Side-chain recognition between a minibinder and a putative pterin-4-alpha-carbinolamine dehydratase

The target was a putative pterin-4-alpha-carbinolamine dehydratase from the Parcubacteria group, possibly one domain of it: MNKPKILTKEEIESGLKNLPGWAYVEDPSTSLGTGKISKEYKFKDFLNAFNFISTLVSYFEEMDHHPDMHIYYNRVVFELQRFDIGGKVTDRDLTVAEEIEKHYSSL

The starting design was a minibinder of 77 residues: MSLQERFRILFNEVINGVAFFQRTGRIEEKSERAARDMKKLLEEMERMNLTKDELNMYKVALIYYRKFMRYVKEYRS

A model of the two together, with the target as the first chain:
């Protein structure tokens, strides 16, 4: 299986320069550079937040990469990392974050 | 409780169960209970005249419900 590229902190931060509001959140319980990238999106109400997620589901299926999503009424937090490699951030995570941002900008 | 509120609560629990399995390889009992309740809600929705928004809710929830149930099967195999 072709594996995504694991990114260094510098590569993550460089990639995030073009993703306003996305942040790298390191896991302080490890010394191995584990963490995730994350952003909160706000909407008028639950249905708008949910409908936004619905526009992304086919993309997540195509990528075989579903972010952690946390829905708080009218807000959605997306979190991206590769769970199967111990919680590292990869180039695919940046690609998915870019697509989420693109979908949001087209609303 | 409205359909939308019931859906929101159950959907959030199911996606949290998916994320928890992806992170840990484990399934929590609360997530399994939520999945059972989501199945009942989805079956109720199948018998309704759904609005466009409710149809979207149904379709997306079914995708994540099936994903969660596949993880439950893997966990127990």
């Amino acid at each position: 299986m072709n594996k995504p590229k694991i990114l260094t902190k510098e590569e993550i931060e460089s990639g995030l320069k073009n993703l306003p509001g996305w942040a790298y959140v390191e896991d302080p319980s490890t010394s191995l550079g584990t963490g995730k990238i994350s952003k909160e999106y706000k909407f008028k109400d639950f249905l708008n937040a949910f409908n936004f997620i619905s526009t992304l589901v086919s993309y997540f299926e195509e990528m075989d990469h579903h972010p952690d999503m946390h829905i708080y009424y009218n807000r959605v937090v997306f979190e991206l990392q590769r769970f199967d490699i111990g919680g590292k951030v990869t180039d695919r995570d940046l690609t998915v974050a870019e697509e989420i941002e693109k979908h949001y900008s087209s609303l | 409780m409205s359909l939308q509120e019931r859906f929101r609560i159950l959907f959030n629990e199911v996606i949290n169960g998916v994320a928890f399995f992806q992170r840990t390889g484990r399934i929590e009992e609360k997530s399994e209970r939520a999945a059972r309740d989501m199945k009942k809600l989805l079956e109720e929705m199948e018998r309704m005249n759904l609005t466009k928004d409710e149809l979207n809710m149904y379709k997306v929830a079914l995708i994540y419900y099936r994903k969660f149930m596949r993880y439950v099967k893997e966990y127990r195999s």

The site on the target had a helical portion bearing F46, L47, F50, N51, S54 and V57, a strand running from D68 to I71, and loops carrying D64 through P67, Y73 and F83. The binder laid its first helix across the site from F46 to F83, while its third helix followed the helical portion and reached H66. All structures and outcomes described here were computed predictions, untested by experiment.

Each trial altered the best design so far, called the baseline. Every swap was made in the binder.

The first trial changed N to Q at position 16, in the first helix. Compared with the starting design, the variant showed a gain in predicted affinity. N16 had only grazed target M69 and H70, whereas Q16 rested against H70. Glutamine carries the same neutral amide on a chain one methylene longer, and the added reach probably let it meet the histidine ring. This design became the baseline.

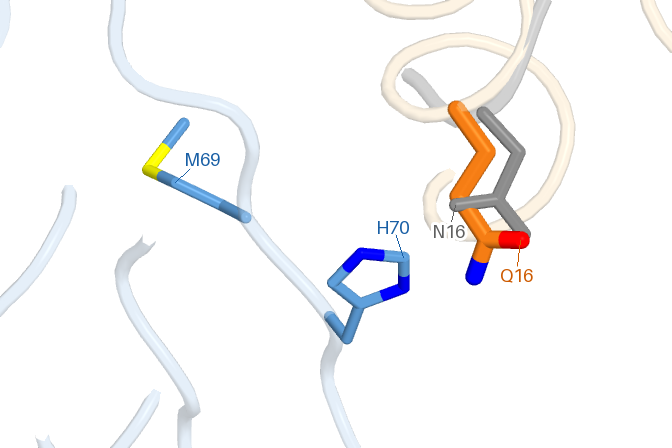
N to Q at position 16, with the old side chain in gray, the new one in orange, and target M69 and H70 in blue. Dashes in these pictures mark polar contacts in a single prediction; the text goes by what most predictions agree on, which may be fewer bonds.

Judged against that baseline, Y to F at position 64, in the third helix, conferred essentially no change in modelled binding. The ring still lay against target V57, H66 and M69, but without its hydroxyl it lost the hydrogen bond to H66. Binder D53 also lost its bond to target N51. New contacts may have compensated, as binder V18 met target H66 and binder Q22 met both H65 and H66. Tyrosine was retained.

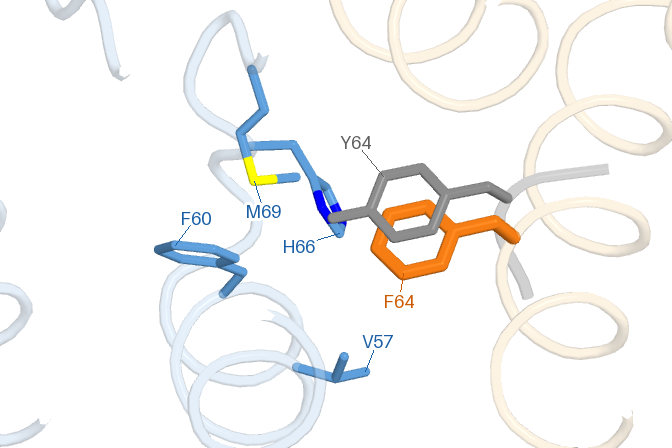
Y to F at position 64, with target V57, F60, H66 and M69.

With E to Q at position 5, the design was expected to bind much as before. Neither residue at this first-helix position made a lasting contact with the target, which presumably explains why removing the charge mattered so little. The baseline stood.

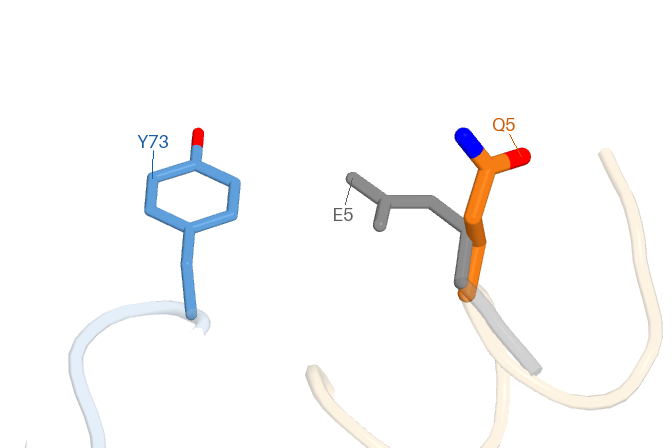
E to Q at position 5, with target Y73.

A swap of Q to G at position 22, in the first helix, was predicted to be a wash. Q22 had leaned on target F83, which glycine scarcely reached. That contact apparently contributed little, and the swap was not adopted.

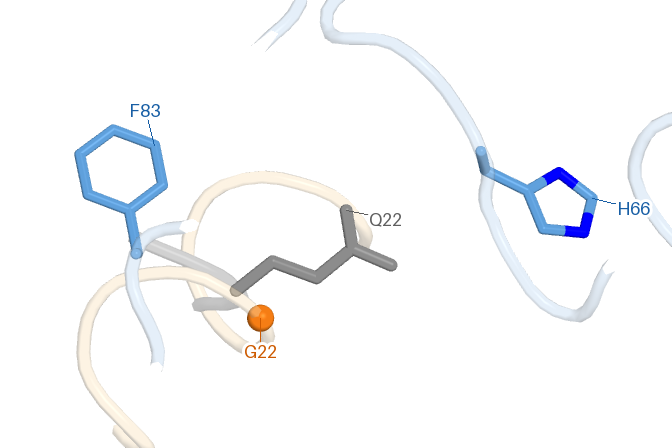
Q to G at position 22, with target H66 and F83.

Under N to F at position 12, computed binding was impaired. From the first helix, N12 had both touched target I71 and hydrogen-bonded to its backbone. Phenylalanine cannot form that bond and, despite its size, only brushed M69, H70 and I71. The strand's backbone seemed to need a polar partner here more than added hydrophobic surface. Asparagine stayed.

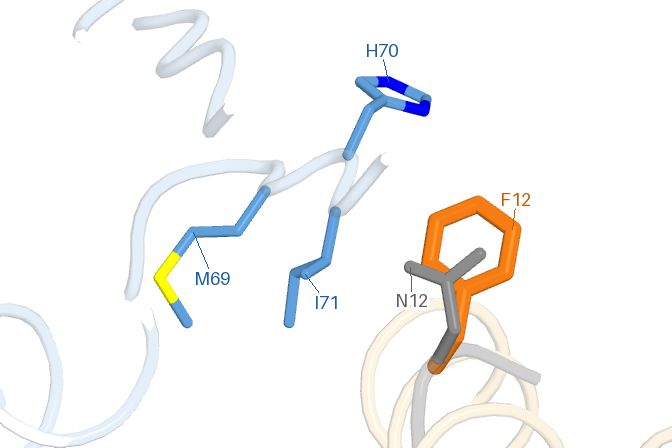
N to F at position 12, with target M69, H70 and I71.

A variant with Q to R at position 16 was built from the baseline, and it was the weaker binder in prediction. The contact of Q16 with target H70 disappeared, and arginine found no steady replacement. Taken with the shorter asparagine, this suggested that H70 was best met by a neutral side chain of intermediate length. Q16 was kept.

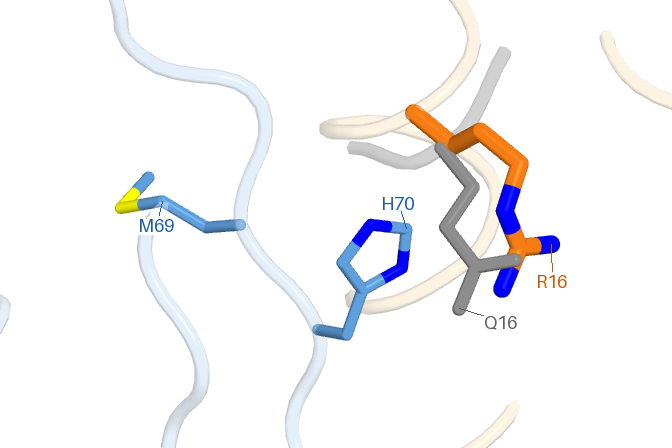
Q to R at position 16, with target M69 and H70.

In comparison with the baseline, the binder carrying A to T at position 19 showed no appreciable change in predicted affinity. A19, in the first helix, sat against target D68. Threonine kept this contact and added a hydrogen bond to D68, but the salt bridge from binder R23 to the same aspartate was lost. One polar interaction may simply have replaced another, and alanine remained.

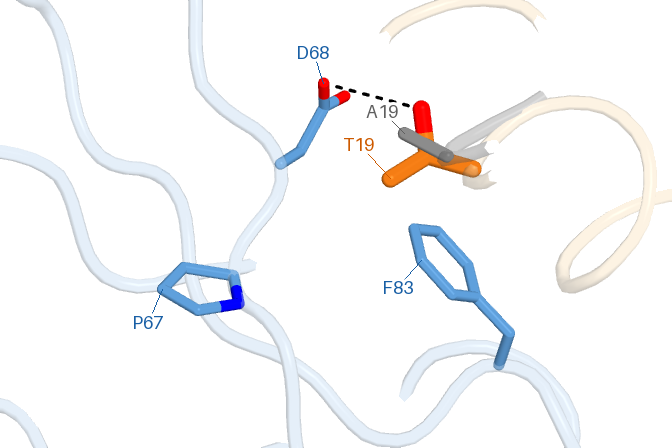
A to T at position 19, with target P67, D68 and F83.

The swap of D to S at position 53, in the third helix, made no real difference to modelled binding. Serine still touched target L47 but lacked the aspartate's hydrogen bond to target N51, and binder N56 lost its own bond to N51 as well. Such bonds may be worth little where water can take their place. The baseline kept D53.

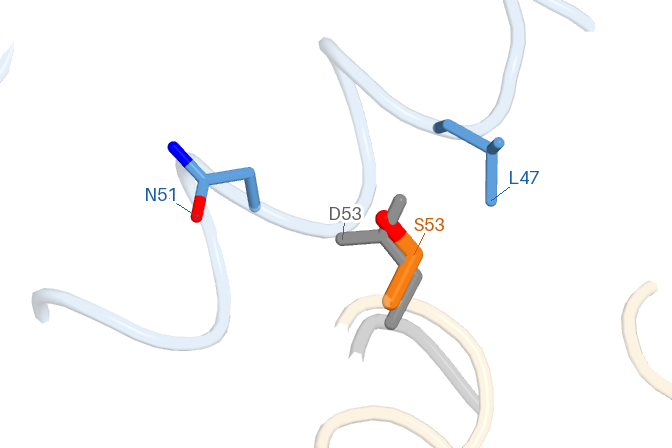
D to S at position 53, with target L47 and N51.

With A to L at position 19, the design was expected to bind far less avidly. Alanine had contacted target D68 alone, while leucine also reached H66 and P67. The wider contact did not explain the loss. A branched hydrophobic group may have fitted awkwardly where the loop joins the strand, but that is conjecture. The swap was discarded.

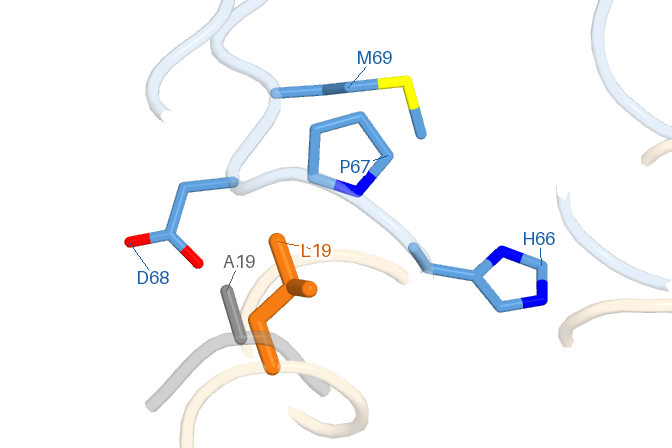
A to L at position 19, with target H66, P67, D68 and M69.

For A to F at position 19, the prediction was a probable draw with the baseline. The ring spread beyond D68 to target H66, P67 and M69, while binder Y64 lost touch with target V57. Since phenylalanine was tolerated, bulk alone could not account for the result with leucine, and shape may have mattered more. Alanine again stayed.

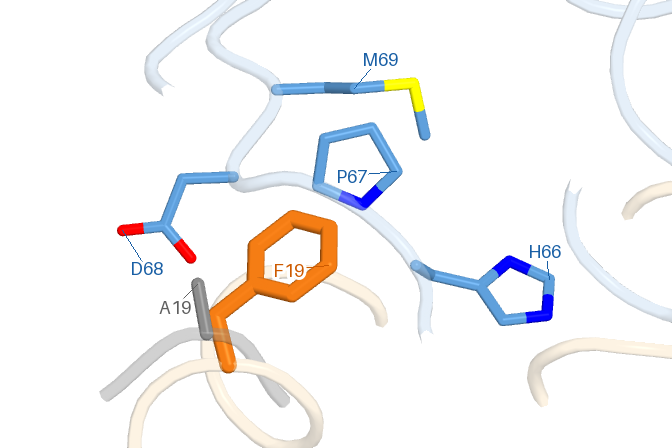
A to F at position 19, with target H66, P67, D68 and M69.

The next trial combined Q to E at position 4 with T to L at position 24, and computed binding was improved. The two lay at opposite ends of the first helix. Q4 had contacted target F46 and L47, whereas E4 kept only F46. T24 had no steady partner, and L24 came lightly against target F83. Elsewhere, binder Q22 gained contact with target H66, and binder Y64 lost contact with target M69. These mixed changes offered no clear cause, and neither swap could be credited alone. Both entered the baseline.

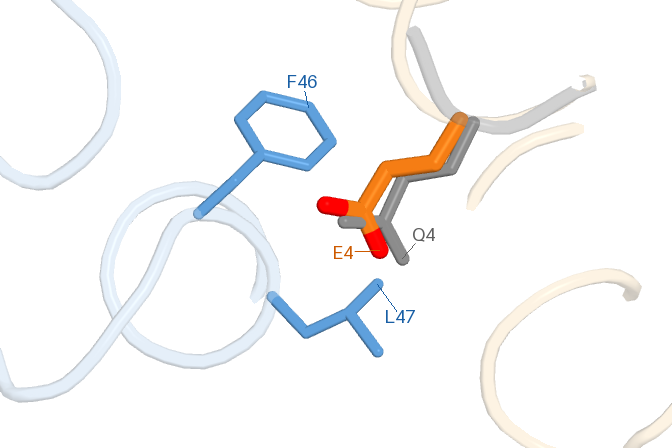
Q to E at position 4, with target F46 and L47.

From this baseline came a variant with Q to E at position 22, which was predicted to be the stronger binder. Q22 by now lay against target H66 and hydrogen-bonded to its backbone. E22 preserved both interactions, made a further hydrogen bond to H66 and also touched H65. A carboxylate is a good acceptor for both backbone NH and histidine donors. That fit seemingly outweighed the nearby negative charge of target D64, along with the loss of binder Y64's contact with target V57 and its hydrogen bond to H66. E22 was carried forward.

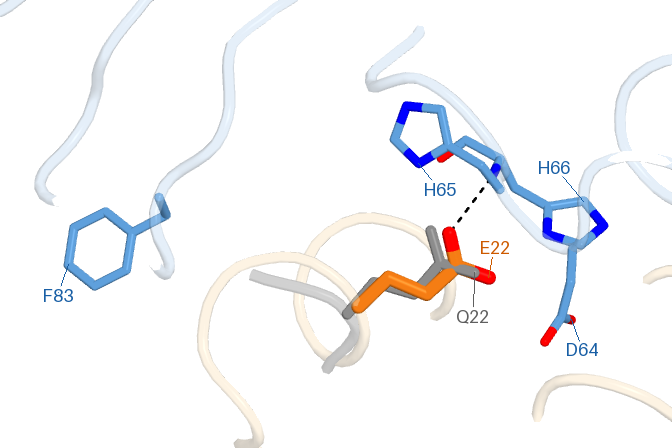
Q to E at position 22, with target D64, H65, H66 and F83.

Relative to the updated baseline, the binder with L to I at position 24 showed about the same predicted affinity. Leucine had settled against target F83, and isoleucine did likewise, so the ring appeared indifferent to where the side chain branched. Leucine was retained.

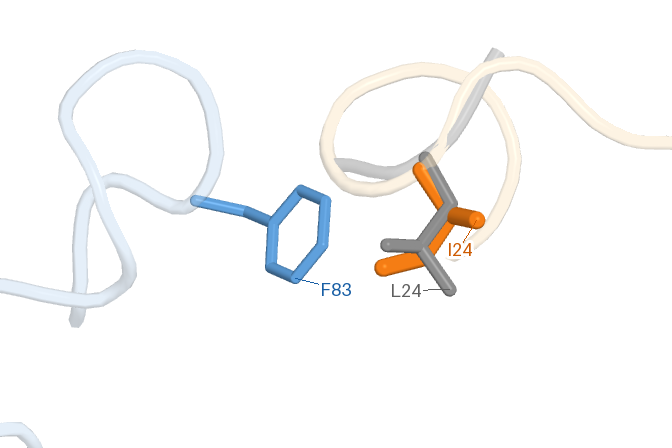
L to I at position 24, with target F83.

Set against the baseline, N to Q at position 56 brought little change in modelled binding. From the third helix, N56 had hydrogen-bonded to target N51 and S54, while the longer glutamine merely skimmed F50 and S54. As at position 53, hydrogen bonds to the helical part of the site appeared dispensable. The swap was not taken up.

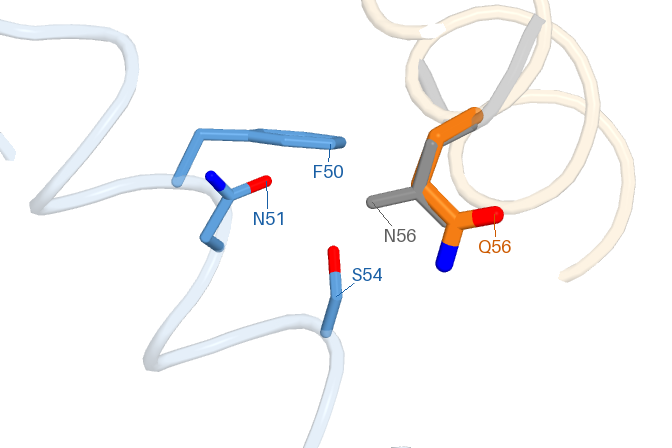
N to Q at position 56, with target F50, N51 and S54.

With A to G at position 19, the design was expected to hold the target much more weakly. Removing the methyl group left only a faint contact with target D68. Binder V18 parted from target H66, and binder E22 drew away from target H65 and the like-charged D64, although binder Y64 regained its bond to H66 and its contact with target M69. Glycine favors a helix far less than alanine does, so it may have loosened this stretch as well as leaving a gap. The baseline kept A19.

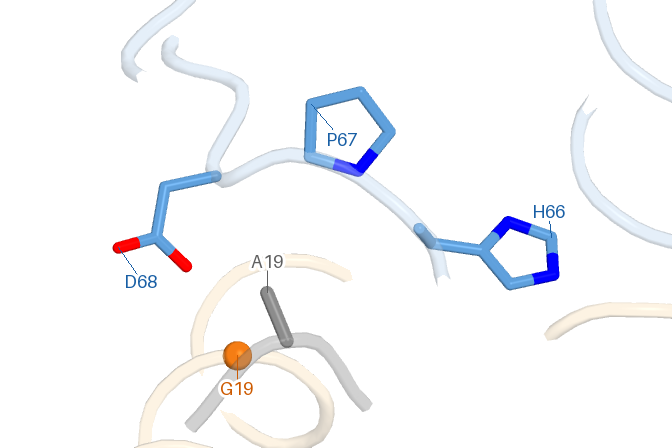
A to G at position 19, with target H66, P67 and D68.

Under L to Q at position 24, computed binding was preserved. Glutamine lay against target F83 as leucine had, suggesting that this contact did not require a wholly hydrophobic side chain. The baseline was unchanged.

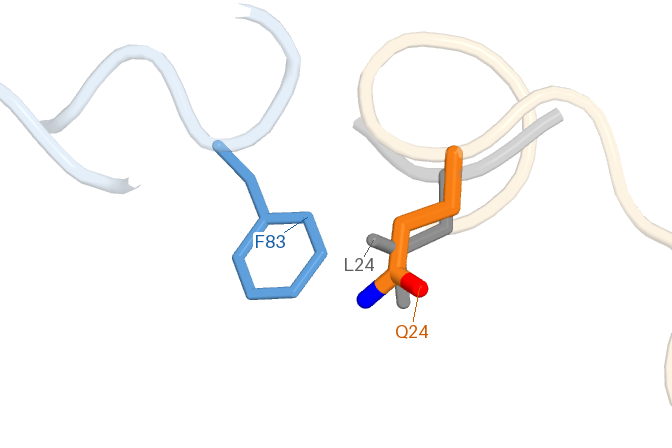
L to Q at position 24, with target F83.

The best design overall carried Q to E at position 4, N to Q at position 16, Q to E at position 22 and T to L at position 24. It was predicted to bind far better than the starting design, and its interface was modelled with confidence.

Its sequence was: MSLEERFRILFNEVIQGVAFFERLGRIEEKSERAARDMKKLLEEMERMNLTKDELNMYKVALIYYRKFMRYVKEYRS

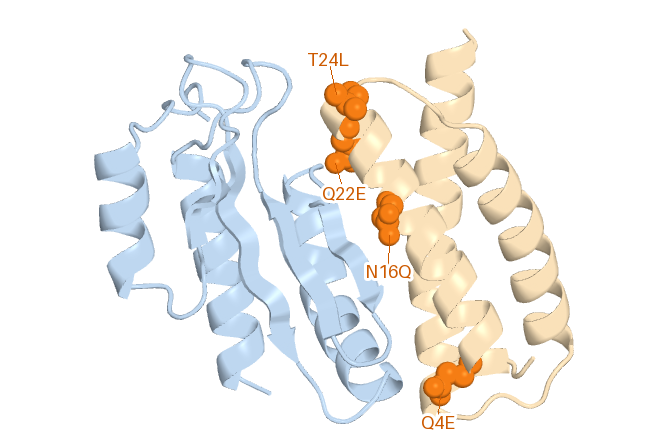
The final complex, with the target in pale blue, the binder in pale orange and the side chains that differ from the start as orange spheres.

Taken together, the predictions favored a binder that covered the target's hydrophobic surface and placed polar groups precisely along the strand and adjoining loop. Binder F7, F11, I15, M57 and V60 covered target F46, F50, M69 and I71, with further contacts from binder R8, V18 and I63. Binder R23 and K67 formed salt bridges to target D68 and D64, respectively. None of these positions was varied, so their importance rested on the modelled structure alone.

Among the positions tried, the predictions favored asparagine at 12 for the backbone of target I71, glutamine at 16 for H70, and glutamate at 22 for H65 and H66. Alanine sufficed at 19, where threonine and phenylalanine were tolerated without benefit. Binder E4 and L24 were favored as a pair, though isoleucine or glutamine served about as well at 24. Positions 5, 53 and 56 each accepted another polar residue, and the ring at 64 could do without its hydroxyl. The residues to avoid were phenylalanine at 12, arginine at 16 and, above all, leucine or glycine at 19.